Review of a nanobody design against a Snodgrassella tail fiber assembly protein

The target was a tail fiber assembly protein from Snodgrassella, possibly just one domain of it: QQLDNERQAKINTLLSVATDKIAAYQDMIDFADTEVESTEAEKGLLAWRKYRAALLKYQKGLISELPCTPEE
The binder was a nanobody, numbered straight along its chain rather than by an antibody scheme, and it started as: QVQLQESGGGLVQAGGSLRLSCAASGRTLSDYDIGWFRQAPGKEREFVTAIRRKNGITNYADSVKGRFTISRDNAKNTAYLQMNSLKPEDTAVYYCAGGSSSLVFYPSYYDYWGQGTQVTVSS

The predicted pose of the binder on its target:
């Protein structure tokens, strides 16, 4: 029970980081000045959205391994 | 829900030009990223160009850059694809798509699609 609570707290921290990253990449897309900036920001948005989705599956026990953080 | 209708396709000789239209109804076009995709027989649907809803930044596939231009006219609730210097390899059914995911390069992230308009470029 205590280990599951600590596991959930860790996952929640990772979800919060991913949510912040997604918001940041969305801002970069919305306020991009060039096609290159927009394209690069979209790559980041896609990676972090996939990661957050995987974290949610991991939290629910739908996958057994903690997903890798993007850019690591 | 937005409904999208393409028009302006046809037969044109290599080197020629066409302008495709994507008329939207039901919702304001400016609420969506608008993409153009094309599909040749036996091939997967491929990205051609998109215009982003928030800042109007455009993206083009390398194969069309410098020849094609995406634009939109909010007063007419219509997006356009101006195609210049057409080549036989541009022959395809062209599709207009709308989405709000901010992911414009991939067909699966668009929610609304037109029926397509055929463009045929003869040599």
């Amino acid at each position: 029970q205590q280990l599951d609570n600590e596991r959930q707290a860790k996952i929640n921290t990772l979800l919060s980081v991913a949510t912040d990253k997604i918001a940041a990449y969305q801002d970069m897309i919305d306020f991009a000045d060039t096609e290159v900036e927009s394209t690069e920001a979209e790559k980041g948005l896609l990676a972090w959205r996939k990661y957050r989705a995987a974290l949610l599956k991991y939290q629910k026990g739908l996958i057994s391994e903690l997903p890798c953080t993007p850019e690591e | 829900q937005v409904q999208l209708q393409e028009s302006g396709g046809g037969l044109v000789q290599a080197g020629g030009s066409l302008r495709l239209s994507c008329a939207a109804s039901g919702r304001t076009l400016s609420d969506y990223d608008i993409g153009w995709f094309r599909q040749a027989p036996g091939k997967e649907r491929e990205f051609v160009t998109a215009i982003r809803r928030k800042n109007g930044i455009t993206n083009y596939a390398d194969s069309v850059k410098g020849r094609f231009t995406i634009s939109r006219d909010n007063a007419k609730n219509t997006a356009y694809l101006q195609m210049n210097s057409l080549k036989p390899e541009d022959t395809a059914v062209y599709y207009c798509a709308g989405g709000s995911s901010s992911l414009v390069f991939y067909p699966s992230y668009y929610d609304y699609w037109g029926q397509g308009t055929q463009v045929t470029v003869s040599s």

The structures and the binding outcomes in this review were all computed, not measured. Each change in binding is a prediction, and whether any of these designs binds the real protein is unknown.

The site on the target was mostly helical, with a short loop at A32, D33 and T34. It offered two kinds of surface. One was greasy, made by I29, L45 and L46. The other was polar and largely acidic, with D30, D33, E35 and E42 carrying negative charge and S38 and T39 nearby. R49 and K50 added positive charge at one edge.

In the starting model, the nanobody's CDR2 and CDR3 did most of the work. In CDR2, R52 formed a salt bridge with the target's E42, hydrogen-bonded to S38 and rested against I29. N55 hydrogen-bonded to the backbone of I29 and D30, I57 sat against the loop, and N59 hydrogen-bonded to T39. K65, in the framework, paired with E35. In CDR3, L103 covered E42, L45 and L46, F105 lay against T39 and E42, and Y106 and Y109 both touched L46. The backbones of S101 and V104 bonded to R49 and E42. Each round below changed the best design so far, which at the outset was this starting design.

The first round tested L103→N. L103 was a CDR3 leucine in contact with E42, L45 and L46 on the target. The mutation was strongly disfavored by the calculation, and the best design so far stayed as it was. The model did not settle on a trustworthy placement for N103, so its contacts cannot be described. A likely reason is that asparagine is polar and a poor match for the two target leucines.

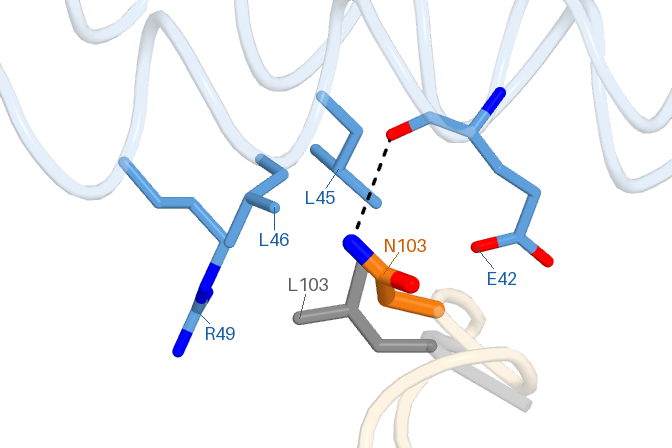
Close-up of L103→N near target residues E42, L45, L46 and R49, with the old side chain in gray, the new one in orange and the target in blue. Dashes in these pictures mark polar contacts in a single prediction; only those that persist from model to model count as bonds in the text.

The next mutation was L103→G, which removed the side chain that had been lying against E42, L45 and L46. This variant was predicted to bind far more weakly than the best design so far and was not kept. Again the modelled position was too uncertain to read contacts from. Glycine has no side chain with which to cover a greasy patch, which probably accounts for much of the loss.

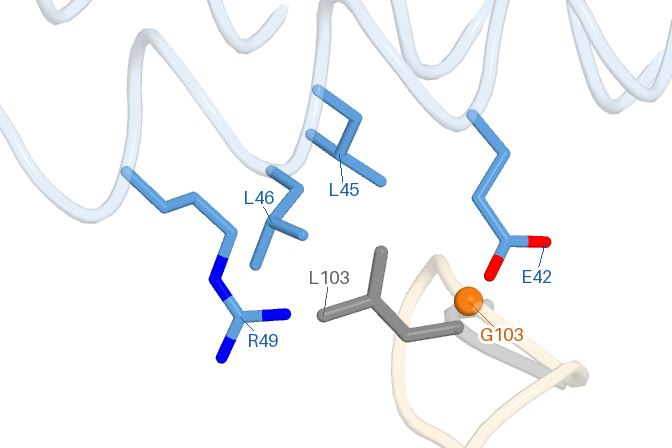
Close-up of L103→G, laid onto the earlier design's pose, near target residues E42, L45, L46 and R49.

L103→I came next, exchanging one greasy side chain for another of the same size but a different branching, at the same spot over E42, L45 and L46. The calculation strongly favored it, and I103 was carried forward into the best design so far. The new isoleucine touched the same three target residues as the leucine had. Its greasy character suits L45 and L46, but the contacts do not show why it should be so much better than leucine.

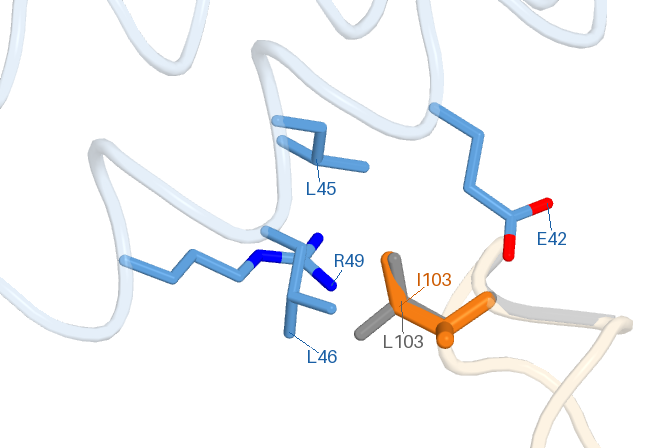
Close-up of L103→I near target residues E42, L45, L46 and R49.

The following round was in CDR2, with N55→V. The N55 side chain had hydrogen-bonded to the backbone of the target's I29 and D30. With valine there, the design was expected to be a weaker binder, and N55 was retained. V55 only rested against D30, although N59 picked up a hydrogen bond to S38. Valine's side chain cannot form hydrogen bonds, so the loss of those made by N55 is the probable cause.

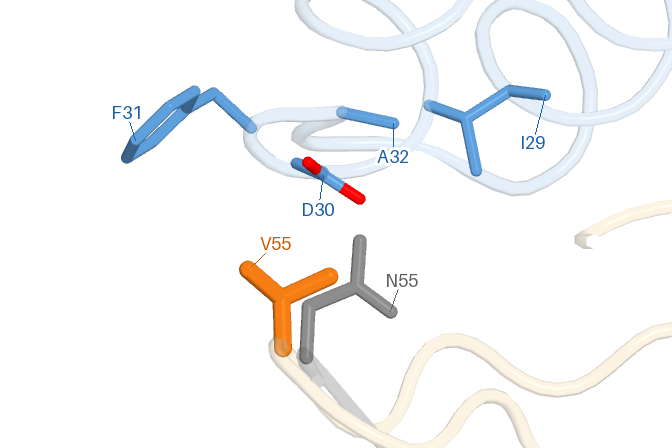
Close-up of N55→V near target residues I29, D30, F31 and A32.

V104→P altered a CDR3 residue whose modelled contact was a hydrogen bond from its own backbone to the target's E42. Predicted binding fell by a large margin, so the mutation was dropped. No dependable pose emerged for P104, and whether the bond to E42 survived cannot be said. Proline's rigid ring makes it a risky replacement for valine in a loop that relies on its backbone, and that may have contributed.

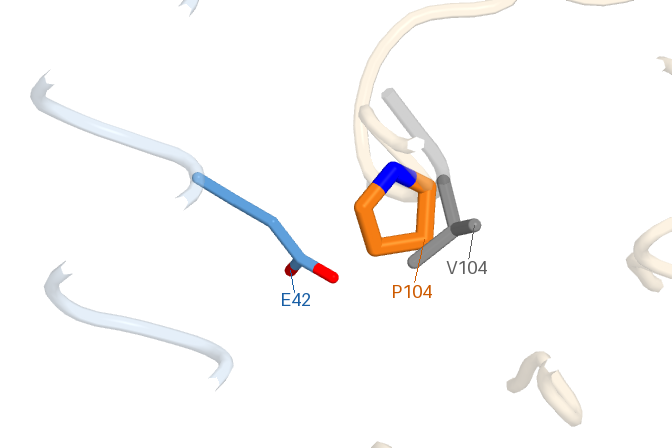
Close-up of V104→P near target residue E42.

In the following round, S101→E placed a negative charge at the CDR3 residue whose backbone bonded to the target's R49. The calculation saw essentially no difference from the best design so far, and S101 stayed. E101 kept the same backbone hydrogen bond to R49. No salt bridge appeared between the new acid and that arginine, so the added charge seems to have found no firm partner.

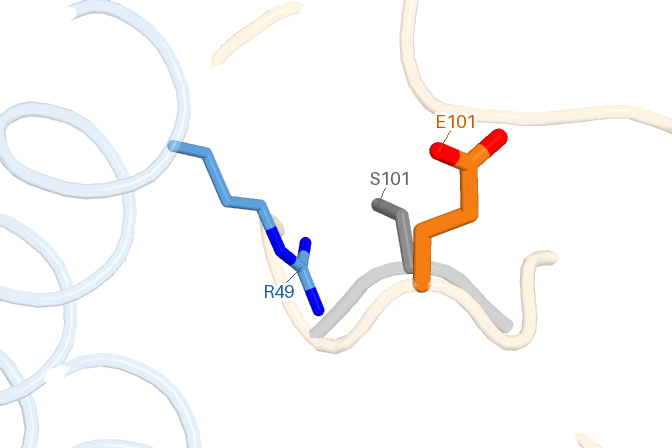
Close-up of S101→E near target residue R49.

V104→A returned to the valine whose backbone bonded to E42, this time trimming the side chain while leaving an ordinary backbone. The variant was strongly disfavored by the calculation and went no further. A104 still made the backbone hydrogen bond to E42, so that contact alone was not enough to hold the predicted strength. Alanine is smaller and less greasy than valine, and the missing bulk may be what mattered, though the modelled contacts do not show where it was needed.

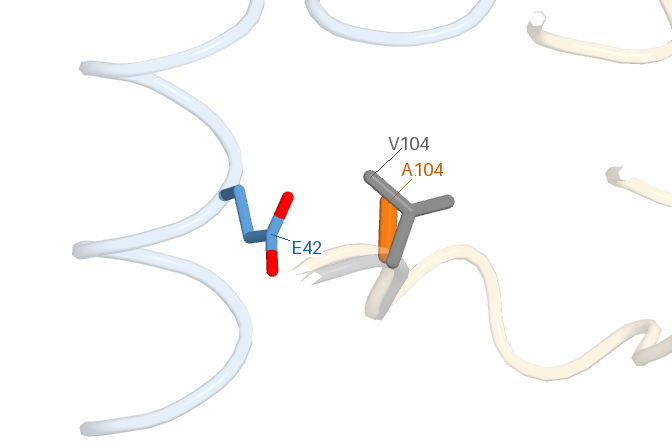
Close-up of V104→A near target residue E42.

At the same position, V104→K offered a long, positively charged side chain beside the acidic E42. It was expected to be a much weaker binder, and V104 remained in place. The model gave no reliable position for K104, so no pairing with E42 can be claimed. Swapping a compact greasy side chain for a long charged one is the likely problem, and this agrees with the poor result for alanine: the position appears to need valine's own character.

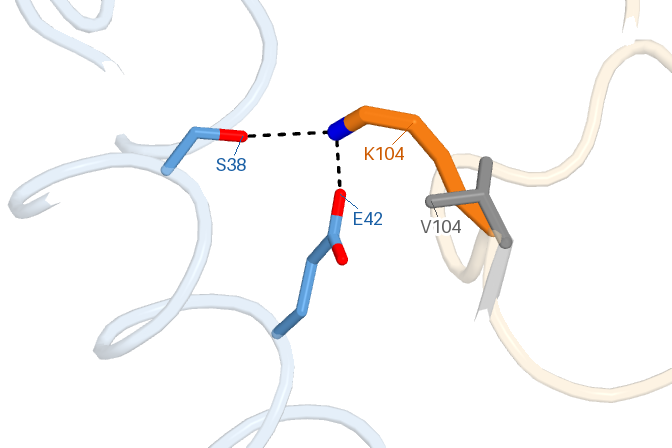
Close-up of V104→K near target residues S38 and E42.

I57→T was tried in CDR2, where I57 lay against D33 and T34 in the target's loop. The prediction was much weaker binding than the best design so far, and isoleucine was kept. T57 had no confidently modelled placement. Threonine is smaller than isoleucine and carries a polar hydroxyl, so it probably covers the loop less well.

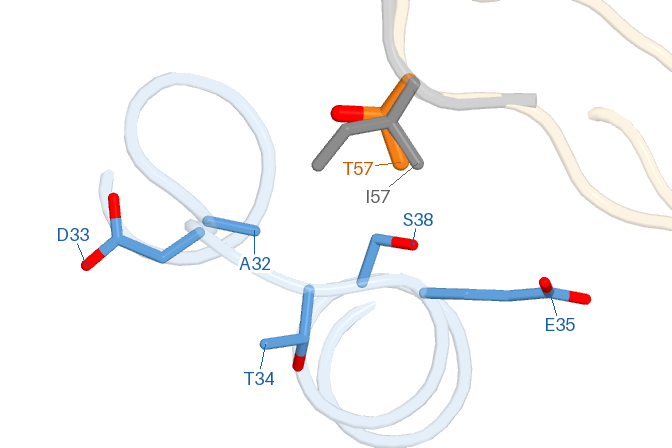
Close-up of I57→T near target residues A32, D33, T34, E35 and S38.

S102→Y put a large aromatic side chain in CDR3 in place of a serine that hydrogen-bonded to the target's Q26. The two designs came out about level in predicted binding, so the best design so far did not change. Y102 spread over Q26, I29, D30 and L45 and hydrogen-bonded to D30, while the bond to Q26 was gone. The extra surface brought no predicted gain. The contacts do not explain why, although some hidden cost of placing so large a side chain is possible.

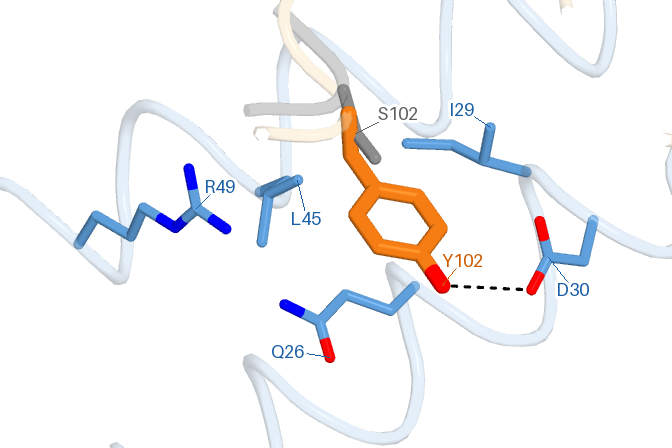
Close-up of S102→Y near target residues Q26, I29, D30, L45 and R49.

Y106→R replaced a CDR3 tyrosine that sat against L46 on the target. The calculation disfavored the change heavily, and Y106 stayed. R106 could not be placed with confidence. Arginine carries a positive charge and lacks an aromatic ring, which makes it a doubtful partner for a leucine.

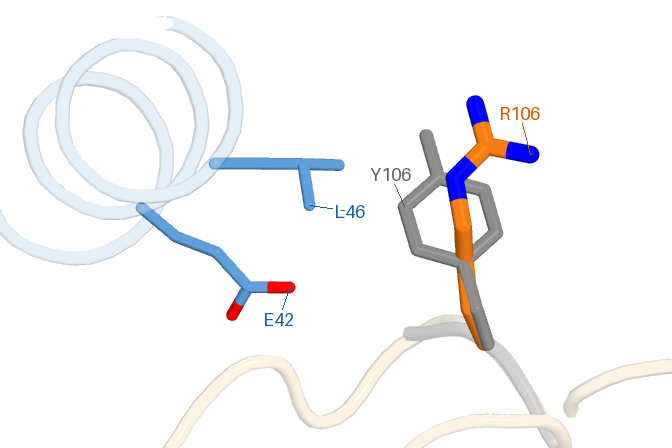
Close-up of Y106→R, laid onto the earlier design's pose, near target residues E42 and L46.

F105→R tested arginine one position earlier, where F105 lay against T39 and E42 and its backbone bonded to E42. This variant was predicted to bind more weakly and was set aside. R105 kept the backbone bond and still touched E42, but it no longer reached T39. Elsewhere, K54 lost its contact with D30 and S102 gained one with I29. Even with an acid close by, the model showed no salt bridge, and losing the broad greasy ring of phenylalanine is a reasonable explanation.

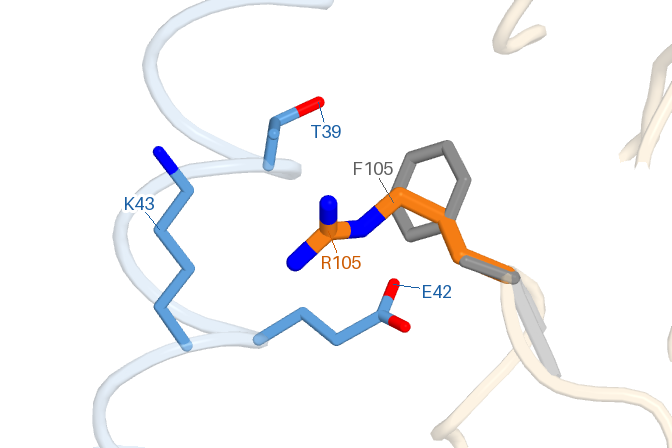
Close-up of F105→R near target residues T39, E42 and K43.

Y109→W exchanged one aromatic for a larger one at a CDR3 residue touching L46. It was disfavored by the calculation, and tyrosine was kept. W109 still sat against L46 and added R49, and S102 came into contact with I29. Nothing in those contacts accounts for the drop; tryptophan's extra size may fit the surroundings less comfortably.

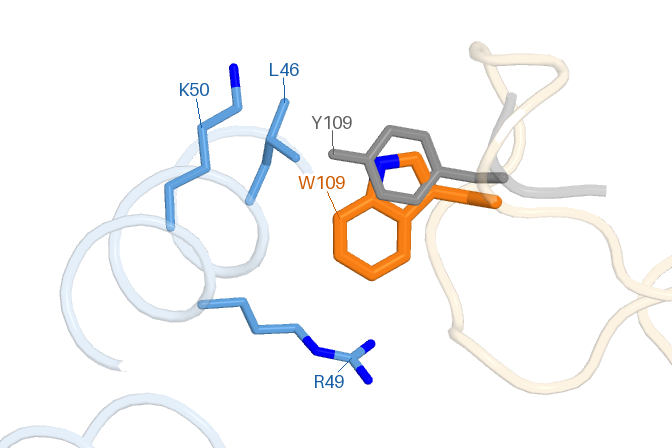
Close-up of Y109→W near target residues L46, R49 and K50.

S108→E changed a CDR3 serine that held no steady contact with the target. The new design was predicted to bind more tightly, and E108 joined I103 in the best design so far. The glutamate made no steady contact either, so the contacts do not explain the gain. Its negative charge could act at a distance, but nothing in the model confirms that.

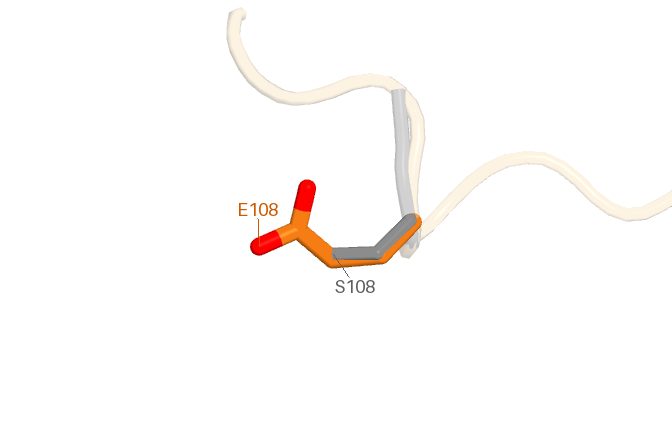
Close-up of S108→E, with no target residue close enough to be drawn.

N59→L took a CDR2 asparagine that hydrogen-bonded to the target's T39 and replaced it with a greasy side chain. The result was favored by the calculation, and L59 was carried forward alongside I103 and E108. L59 rested against E35 in place of the bond to T39, and R52 gained a hydrogen bond to the backbone of S38. Leucine may gain by covering the carbon-rich part of E35's side chain, though the new bond from R52 could have helped as well.

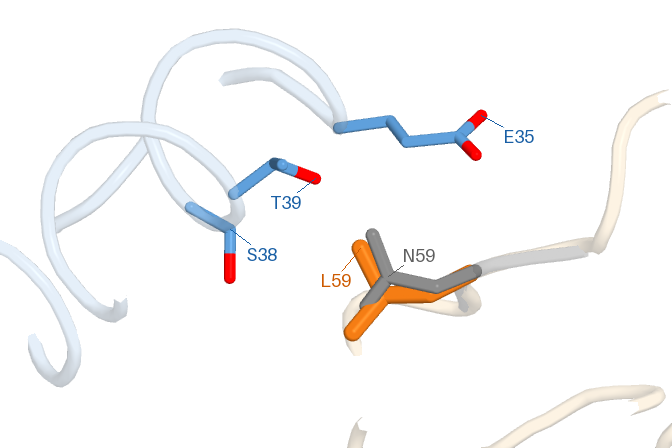
Close-up of N59→L near target residues E35, S38 and T39.

Y106→K revisited the tyrosine lying against L46. The lysine variant was expected to be a weaker binder than the best design so far, and Y106 was kept. K106 still touched L46, but R52 lost its hydrogen bond to the backbone of S38. As with arginine here, a flexible charged chain is probably a poorer cover for a leucine than an aromatic ring.

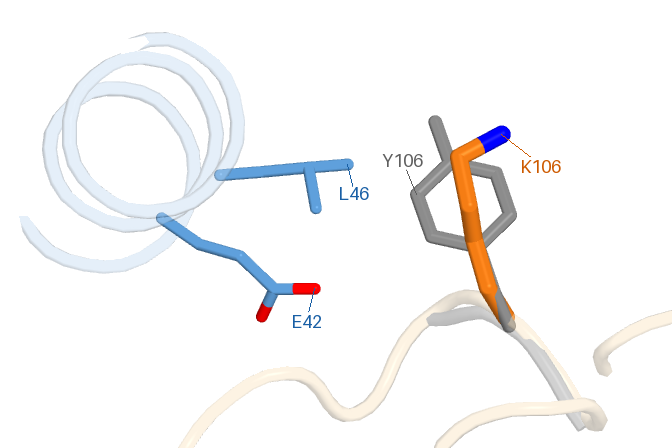
Close-up of Y106→K near target residues E42 and L46.

T58→R placed a positive charge at a CDR2 residue that only grazed the target's E35. It made no real difference to predicted binding, and T58 stayed. R58 had no more than the same marginal contact with E35, and no salt bridge formed. A complementary charge seems to help little when it does not firmly engage its partner.

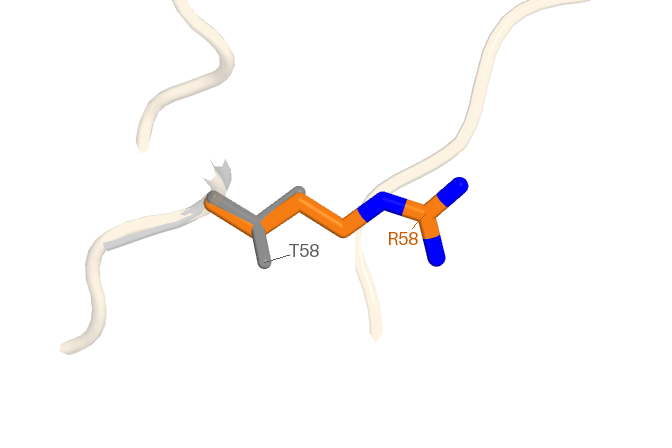
Close-up of T58→R, with no target residue close enough to be drawn.

The overall best design therefore carried L103→I, S108→E and N59→L, and it was predicted to bind far more tightly than the starting design. Its sequence was: QVQLQESGGGLVQAGGSLRLSCAASGRTLSDYDIGWFRQAPGKEREFVTAIRRKNGITLYADSVKGRFTISRDNAKNTAYLQMNSLKPEDTAVYYCAGGSSSIVFYPEYYDYWGQGTQVTVSS

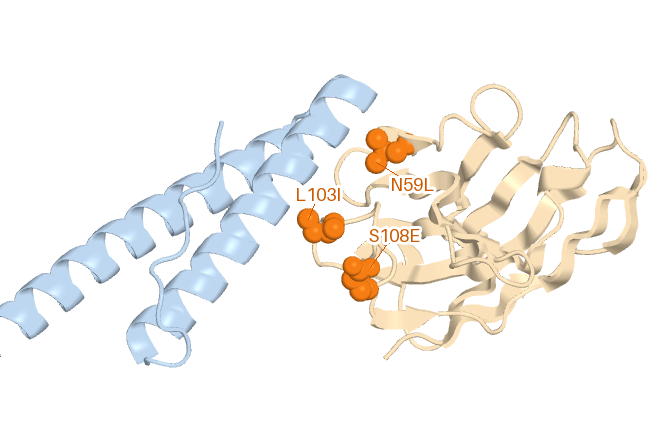
The whole final complex, with the target in pale blue, the binder in pale orange, and the side chains that differ from the start shown as orange spheres at I103, E108 and L59.

For this target, the predictions favor a binder that covers the greasy patch at L45 and L46 with CDR3. Position 103 wants a branched greasy side chain, isoleucine above leucine, and both asparagine and glycine should be avoided there. Position 106 wants its tyrosine against L46, since both positively charged replacements were disfavored. Position 105 favored phenylalanine over arginine despite the nearby E42, and position 109 favored tyrosine over tryptophan. Position 104 should stay valine: proline, alanine and lysine all fared badly, and alanine did so with the backbone bond to E42 intact.

In CDR2, the predictions favor asparagine at 55, where its side chain can bond to the backbone of I29 and D30, and isoleucine at 57 against D33 and T34. Leucine at 59, beside E35, was preferred to asparagine. R52, K54 and K65 were never changed, but in the final model they formed salt bridges with E42, D30 and E35 respectively, so positive charge at those places looks worth keeping.

Positions 101, 102 and 58 appeared tolerant of the single change tried at each, and may leave room for other needs. Glutamate at 108 was favored for reasons the contacts do not reveal, so it is better treated as a lead than as a rule. The broader caution is that a charge placed near an opposite charge earned nothing by proximity alone: neither E101 beside R49 nor R58 near E35 formed a salt bridge or improved the prediction.